The target is a Ref family recombination enhancement nuclease from Spongiibacteraceae, possibly a single domain of it: MTLVGRAPTREERLWMDRMVQVGCIVCRLYKKVYTPAEVHHLEGKVKPNAHLLTLPLCPCHHRLPGKAWVSRADGKKVFEAEFMPELDLLEITQALVEEMVLRGYLV

The starting binder is a nanobody, numbered sequentially along its chain: QVQLQESGGGLVQAGGSLRLSCAASGRTSRTFNMGWFRQAPGKEREFVAAVFWSIGIGYYADSVKGRFTISRDNAKNTVFLQMNSLKPEDTAVYYCAGADSYGVFTDAEDVDYWGKGTQVTVSS

Here is the predicted structure of the unmutated complex.
């Protein structure tokens, strides 16, 4: 049985698309470079607000166990110890998206 | 064209507390980072604490976690460093630092603006 949440609304798709445009938030903050990102759901896809609880992470920081530095695949505790709490990263990502929209860098 | 002005330094006994303030004047953006570095005699300037932009998420050097708390008053463009449980090892000149950067600024090379510094002396 596959656990599948509901499809995202138009506003949720816009949010997730903007996160992909931001790129990997870990690479942006810690290496100061842009890296193409995929969407990481903090609480899975089933909860009612699941598509708003998302971070842009590159494959190396999201799905692939890291040899160079920590990936989310190494576990939430290990990831948060290396960087910061995922909810803090989410708040930072939200603020960055808002600023970039205001400056005309995102649609 | 940002100027940083520190205040609140001084002499305090070990175990005591001090609160540093830094006011930024001039043009800042919503993504202007503010924080604190310090330099003990004979040592390099080292990161202490910073806040992310106007959202006030703080981050800290390991040596001060749990003892120091950084906060920001966006209306006055001012950052505060509450230093509790002070140790003689905390004795240093504390510098306010600022940068218009999207990233974590924990390296002195990332800093665009420095304050003049304020002396903190912790006696045993």
């Amino acid at each position: 049985m596959t656990l599948v949440g509901r499809a995202p609304t138009r506003e949720e798709r816009l949010w997730m698309d903007r996160m992909v445009q931001v790129g990997c938030i870990v690479c942006r903050l810690y290496k100061k470079v842009y890296t193409p990102a995929e969407v990481h759901h903090l609480e899975g896809k089933v909860k009612p607000n699941a598509h708003l609880l998302t971070l842009p992470l590159c494959p190396c920081h999201h799905r692939l166990p890291g040899k160079a530095w920590v990936s989310r695949a190494d576990g939430k505790k290990v990831f948060e110890a290396e960087f910061m709490p995922e909810l803090d990263l989410l708040e930072i990502t939200q603020a960055l998206v808002e600023e970039m929209v205001l400056r005309g860098y995102l649609v | 064209q940002v100027q940083l002005q520190e205040s609140g330094g001084g002499l305090v006994q070990a175990g005591g507390s001090l609160r540093l303030s830094c006011a930024a004047s001039g043009r800042t953006s919503r993504t202007f980072n503010m924080g604190w570095f310090r330099q003990a005699p004979g040592k390099e300037r080292e990161f202490v604490a910073a806040v992310f932009w106007s959202i006030g998420i703080g981050y800290y050097a390991d040596s001060v976690k749990g003892r120091f708390t950084i906060s920001r008053d966006n209306a006055k463009n001012t950052v505060f460093l509450q230093m509790n449980s002070l140790k003689p090892e905390d004795t240093a000149v504390y510098y306010c630092a600022g940068a218009d950067s999207y990233g974590v600024f924990t390296d002195a090379e990332d800093v665009d603006y420095w304050g003049k510094g304020t002396q903190v002396t912790v006696s045993s």

Every structure and every change in binding described here is computed rather than measured.

Problem: Is predicted binding preserved, improved or reduced following the binder substitutions S29L in CDR1 and F52L in CDR2?

Solution: Reduced. Neither this design nor the starting one can be placed reliably on the target, so no contacts explain the drop, and neither substitution can be singled out. The starting sequence remains the working design, on which the next substitution is made.

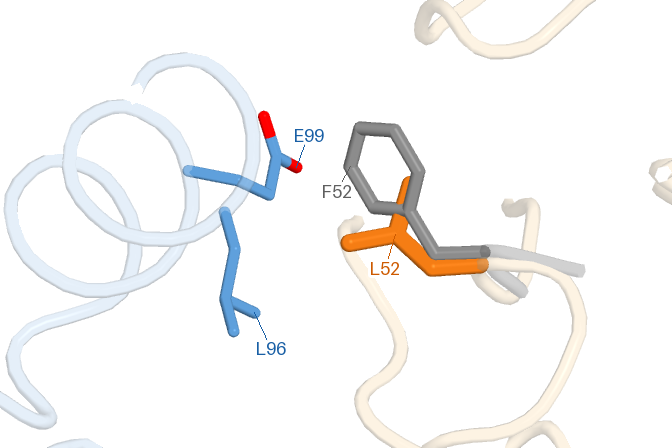
F52L near target L96 and E99, with the old binder overlaid on the new pose, the old side chain gray, the new one orange and target residues blue. These views use one predicted model apiece and draw its polar contacts as dashes; a bond that most other predictions lack is treated as absent in the text.

Problem: Could R30K, in CDR1, cost the binder some of its grip?

Solution: Yes, the predicted grip loosens. Lysine keeps the positive charge but has fewer hydrogen-bond donors than arginine. With the pose uncertain for both, the cause is unclear. R30 stays.

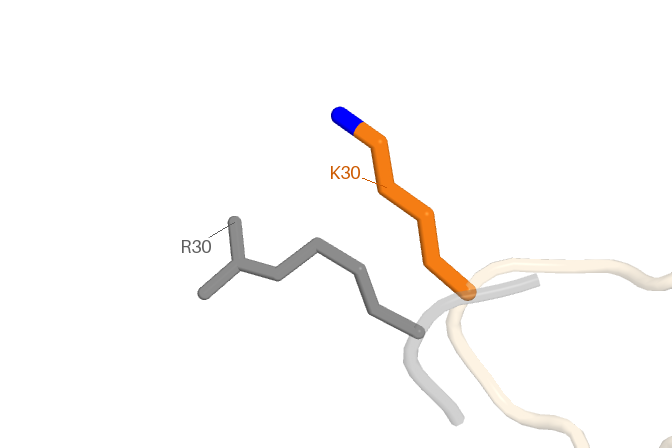
R30K, with the old binder overlaid on the new pose and no target residue near enough to draw.

Problem: With V104L in CDR3, would the binder hold the target more firmly?

Solution: Yes, it is predicted to hold more firmly, and a well-defined pose emerges. L104 packs against target L29 and Y30, while its backbone hydrogen-bonds to the backbone of L29 and to target K32. Leucine reaches farther than valine, which may let it settle on this hydrophobic patch and anchor the loop. V104L joins the working design.

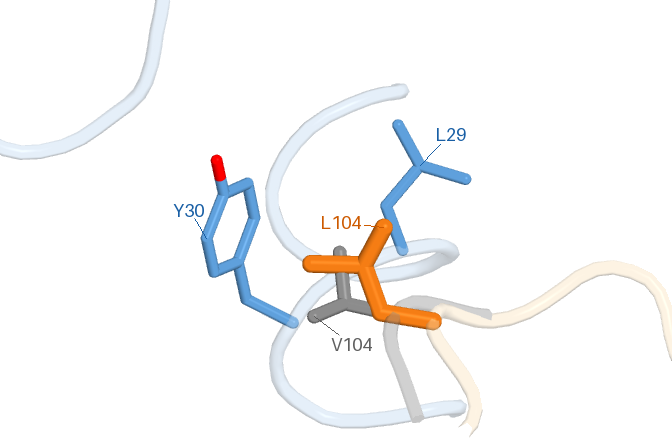
V104L beside target L29 and Y30.

Problem: Does I55V, in CDR2, render the binder less effective?

Solution: No, it is predicted to bind more effectively. I55 lies against E91, I92 and A95 on a target helix, whereas V55, one carbon smaller, reaches only E91. Losing contacts does not explain a gain, though a smaller residue might let the loop sit more comfortably. I55V is carried forward.

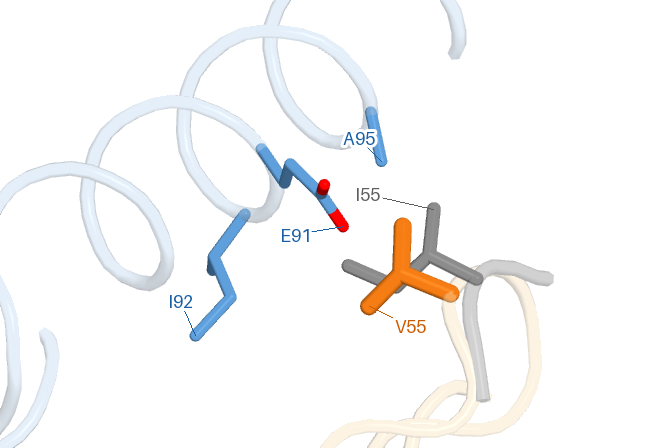
I55V beside target E91, I92 and A95.

Problem: Imagine a binder differing from the working design only by I57N, in CDR2. How would its affinity compare?

Solution: Its predicted affinity is much lower. I57 rests on target D88, E91 and I92, and with asparagine the pose becomes uncertain. Despite the two acidic neighbours, this spot probably calls for nonpolar packing against I92 and the carbon stems of the acids. I57 is retained.

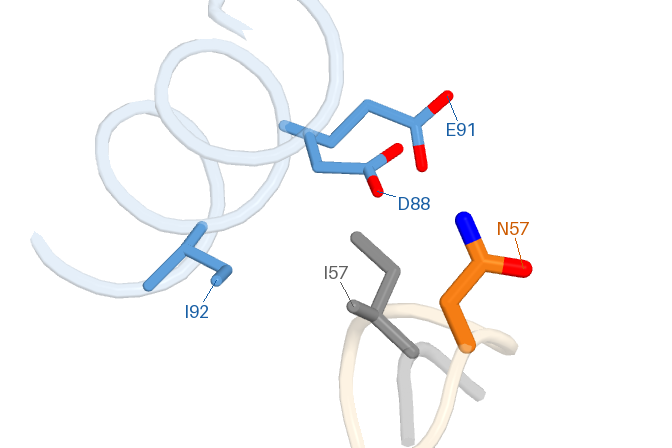
I57N overlaid on the earlier pose, beside target D88, E91 and I92.

Problem: A colleague thinks the L104R variant binds more poorly than the working design. Is that so?

Solution: Yes, the prediction is far poorer binding, with no dependable pose. Arginine puts a long, charged side chain where leucine covers target L29 and Y30, and its charge may also be unwelcome near target K32. L104 stays.

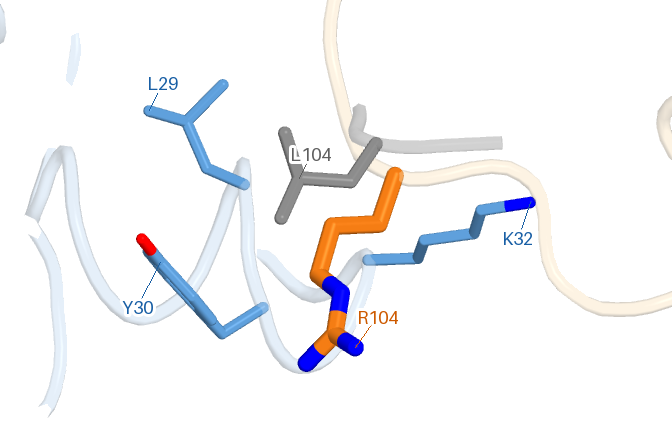
L104R with target L29, Y30 and K32.

Problem: Do F52T and I57T together preserve, improve or reduce binding?

Solution: They greatly reduce predicted binding. F52 packs on target L29 and I92, and I57 shares I92 while also meeting D88 and E91. Two small, polar threonines probably leave this surface poorly covered, and the binder has no clear placement. Either or both could be responsible, and neither is kept.

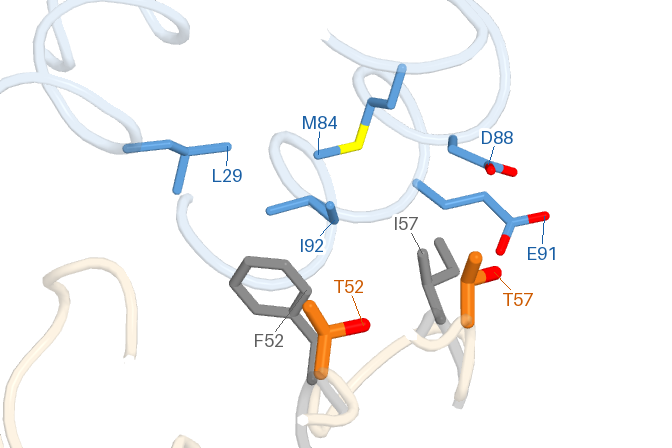
F52T and I57T overlaid on the earlier pose, near target L29, D88, E91 and I92.

Problem: Could I57L weaken the binder's grip?

Solution: Yes, the modelled grip loosens sharply, and the pose is no longer reliable. Leucine matches isoleucine in size and hydrophobicity but branches one carbon farther from the backbone. The fit against target D88, E91 and I92 therefore seems to depend on shape as well as nonpolar character. I57 remains.

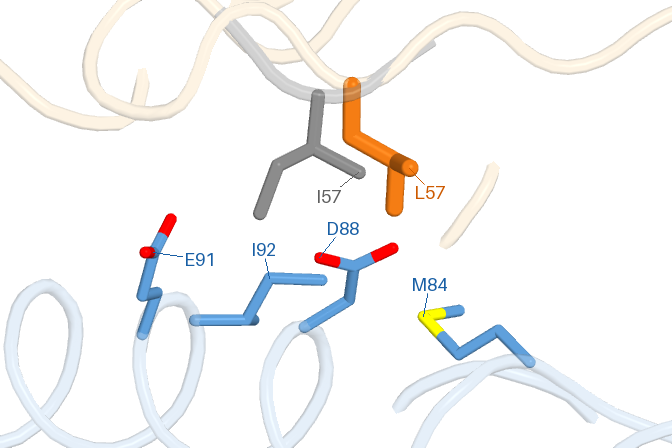
I57L with target M84, D88, E91 and I92.

Problem: Would a binder carrying L104S hold on more firmly?

Solution: No, far less firmly in the prediction. Serine has the backbone groups with which L104 bonds to target L29 and K32, yet no convincing pose forms. It is probably too small and polar to replace leucine's packing on target L29 and Y30. The working design is unchanged.

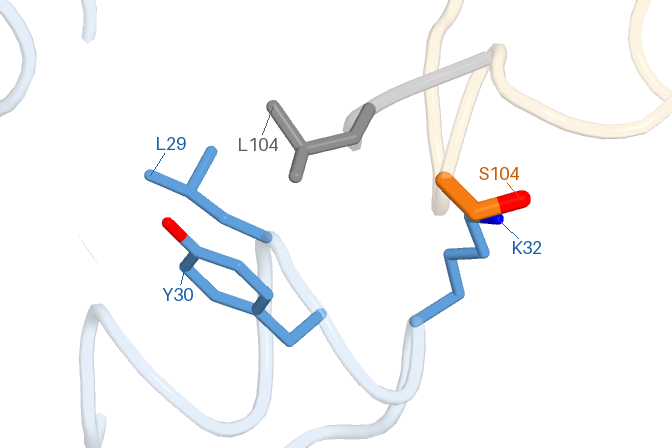
L104S overlaid on the earlier pose, beside target L29, Y30 and K32.

Problem: Do S54Y, in CDR2, and L104Q make the binder less effective?

Solution: Yes, its predicted binding is much less effective, and its placement is uncertain. S54 only grazes target A95, and tyrosine adds considerable bulk there. Glutamine brings a polar amide to target L29 and Y30, where leucine packs. The two effects cannot be separated, and both substitutions are dropped.

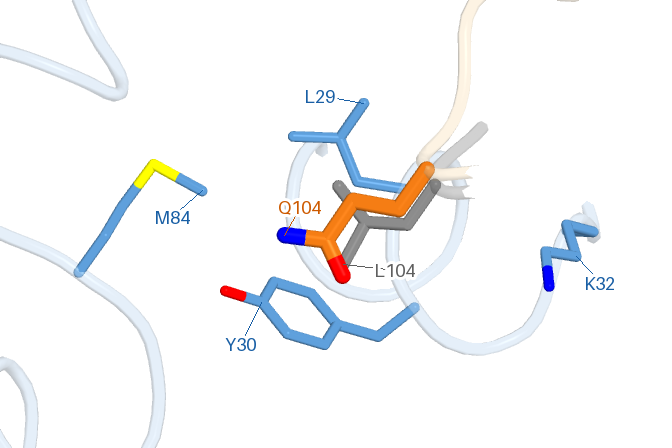
L104Q overlaid on the earlier pose, near target L29, Y30 and K32.

Problem: Suppose the working design acquires S54A and L104I. How would its affinity compare?

Solution: Predicted affinity is roughly unchanged. A54 brushes target A95 as serine does, and I104 retains both the packing on target L29 and Y30 and the backbone hydrogen bonds. Binder Y102 also gains packing on target L29 and a hydrogen bond to the backbone of target I92, without a net benefit. Another aliphatic residue of leucine's size thus seems acceptable at 104, at least alongside A54. The working design keeps S54 and L104.

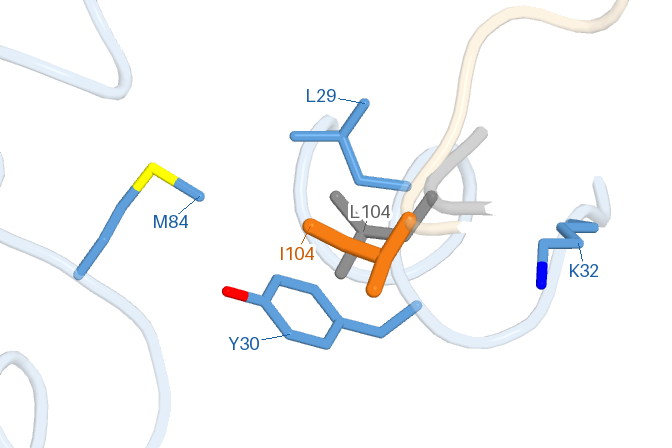
L104I with target L29, Y30, K32 and M84.

Problem: Is it true that the L104F variant binds more poorly than the working design?

Solution: Yes, much more poorly by prediction. Phenylalanine is hydrophobic, but the pose built around leucine's contacts with target L29, Y30 and K32 is no longer dependable. A broad, rigid ring may not fit while the backbone keeps its hydrogen bonds. L104 is retained.

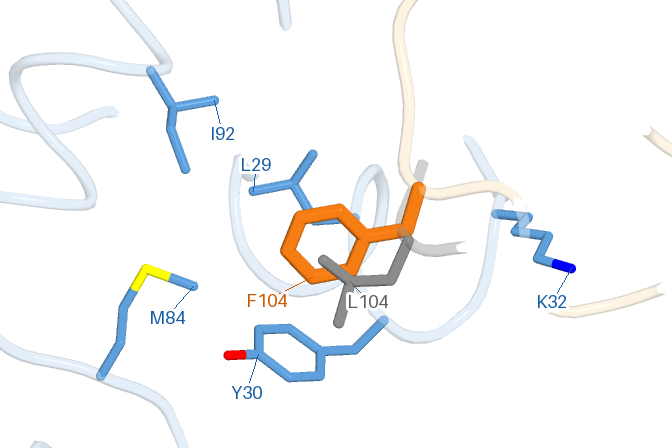
L104F among target L29, Y30, K32, M84 and I92.

Problem: Is binding preserved, improved or reduced when F52P accompanies L104F?

Solution: Predicted binding is greatly reduced, with no settled pose. Proline removes the ring that lies on target L29 and I92 and constrains the CDR2 backbone. Since L104F alone already causes a large loss, this design shows only that proline fails to rescue it. Neither is adopted.

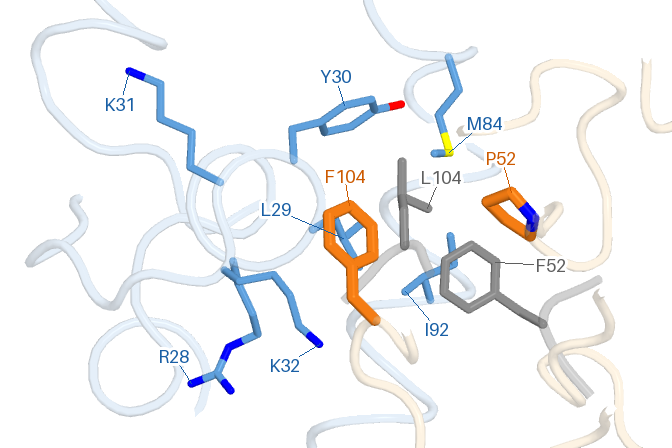
F52P and L104F near target L29, Y30, K32 and I92.

Problem: Could L104P cost the binder some of its hold?

Solution: Yes, a great deal of its predicted hold, along with any reliable pose. Proline lacks a backbone NH and restricts the loop's shape, so it probably disturbs the hydrogen bonding to target L29 and K32. It also offers less reach toward target Y30. L104 stays.

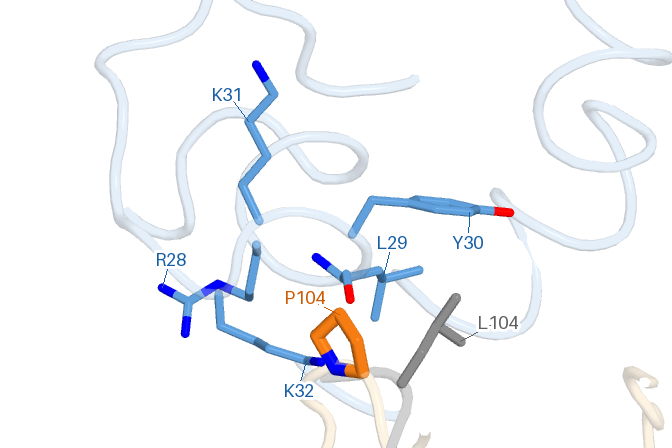
L104P overlaid on the earlier pose, beside target R28 through K32.

Problem: With F52Y and the CDR3 substitution Y102W, would the binder hold on more firmly?

Solution: Yes, it is predicted to hold far more firmly. Y52 keeps phenylalanine's packing on target L29 and I92. Y102 packs only on target L96, whereas the larger W102 also covers M100, R103 and Y105. In CDR1, binder R30 leaves the like charge of target R103 and forms salt bridges with target E98 and E99, while binder T31 packs on E99. Tryptophan's wider coverage is a plausible cause, but neither substitution is tested alone. Both enter the working design.

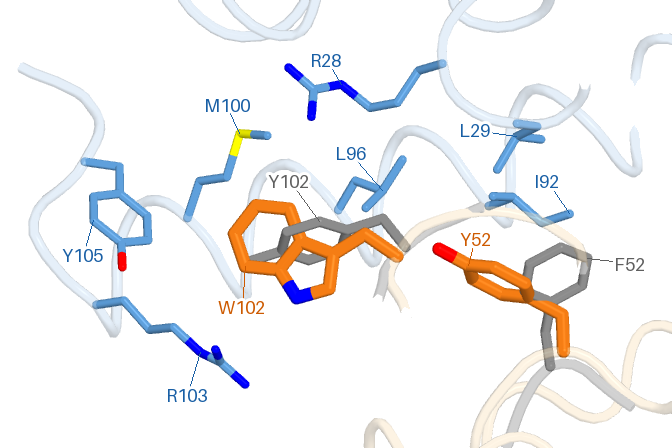
F52Y and Y102W among target L29, I92, L96, M100, R103 and Y105.

Problem: Do F105M and A108V, both in CDR3, render the binder less effective?

Solution: No, it is predicted to bind more effectively. Neither position touches the target consistently, before or after. Elsewhere, binder F32 gains packing on target L96 and E99, but R30 loses its salt bridge to target E98 and returns near R103. Binder T31 and W53 also lose their packing on target E99 and A95, respectively. These mixed changes do not explain the gain, which may arise indirectly from loop shape. Both substitutions are carried forward.

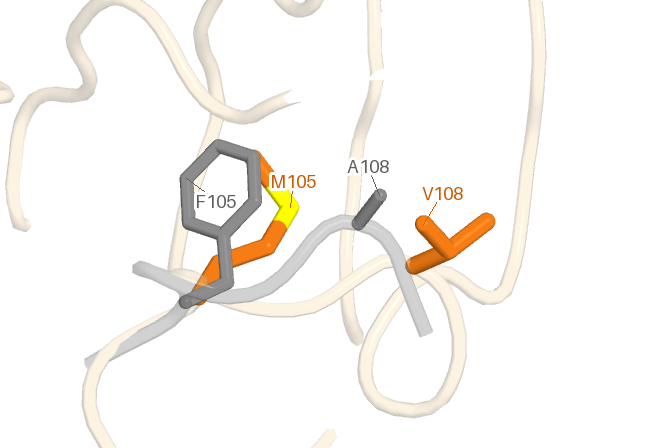
F105M and A108V, with no target residue near enough to draw.

Problem: Picture the working design with I57S and L104Y. How would its affinity compare?

Solution: Its computed affinity is far lower, and the pose is uncertain. Serine removes most of the side chain that meets target D88, E91 and I92, while tyrosine brings a bulky ring to target L29 and Y30. Both resemble earlier unfavorable substitutions, though their shares here are unknown. Neither is kept.

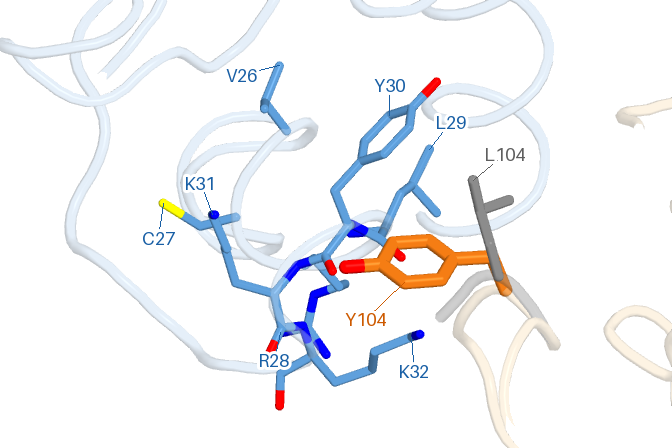
L104Y overlaid on the earlier pose, beside target V26 through K32.

Problem: Would a colleague be justified in expecting poorer binding from V55Y combined with I57D?

Solution: Yes, predicted binding is far poorer, with no trustworthy placement. Aspartate replaces isoleucine's packing with a negative charge that target D88 and E91 probably repel. Tyrosine may also crowd the spot where V55 meets E91, but the pair does not isolate either effect. V55 and I57 remain.

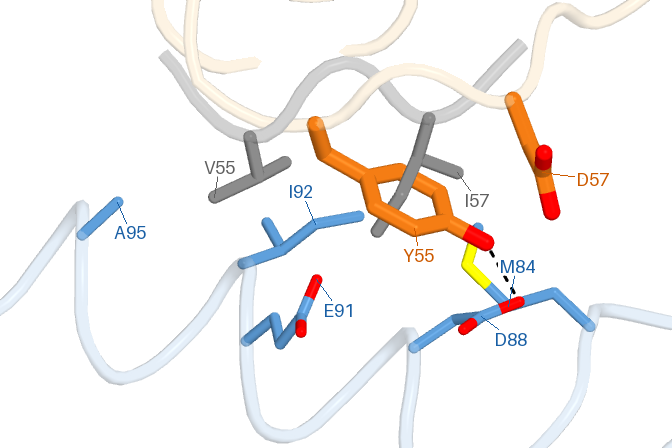
V55Y and I57D with target D88, E91, I92 and A95.

Problem: Does L104N preserve, improve or reduce binding?

Solution: It greatly reduces predicted binding. N104 keeps the backbone hydrogen bonds to target L29 and K32 and still packs on L29, but loses target Y30. Binder F32 also loses target L96 and E99. CDR1 gains do not compensate: S29 hydrogen-bonds to target R103, R30 trades its proximity to R103 for a salt bridge with E98, and T31 packs on E99. This suggests that the backbone bonds need nonpolar packing alongside them. L104 is retained.

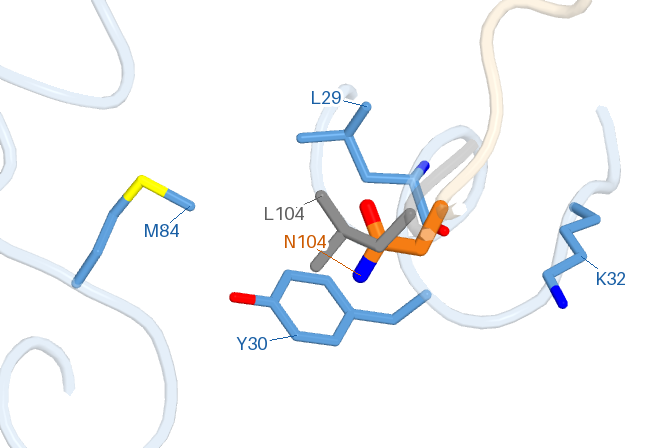
L104N with target L29, Y30, K32 and M84.

The best design overall carries F52Y, I55V, Y102W, V104L, F105M and A108V. It is predicted to bind far better than the starting nanobody, with a well-defined interface: QVQLQESGGGLVQAGGSLRLSCAASGRTSRTFNMGWFRQAPGKEREFVAAVYWSVGIGYYADSVKGRFTISRDNAKNTVFLQMNSLKPEDTAVYYCAGADSWGLMTDVEDVDYWGKGTQVTVSS

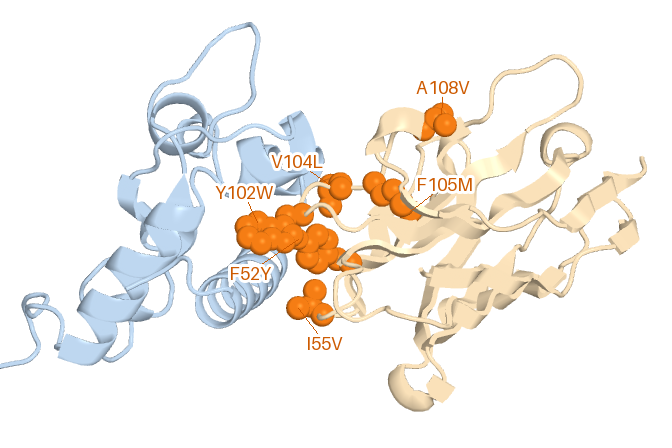
The final complex, with the target pale blue, the binder pale orange and side chains that differ from the start as orange spheres.

Against this target, the predictions favor closely fitted hydrophobic side chains supported by polar contacts. Binder position 104 needs a medium-sized aliphatic residue, leucine or perhaps isoleucine, covering target L29 and Y30 while its backbone bonds to L29 and K32. Position 57 favors isoleucine against target D88, E91 and I92, with the compact V55 nearby on E91. An aromatic ring at 52 spans target L29 and I92. W102, favored together with Y52, covers target R28, L96, E99, M100, R103 and Y105, and binder F32 adds packing on L96 and E99. Binder T106 hydrogen-bonds to target K32, and D107 and D110 form salt bridges with it, although these three positions are never varied.

The predictions argue against polar, charged, aromatic or proline residues at 104, where valine also falls short. At 57, they disfavor asparagine and even the closely related leucine, and every paired design with a polar or acidic residue there also fares poorly.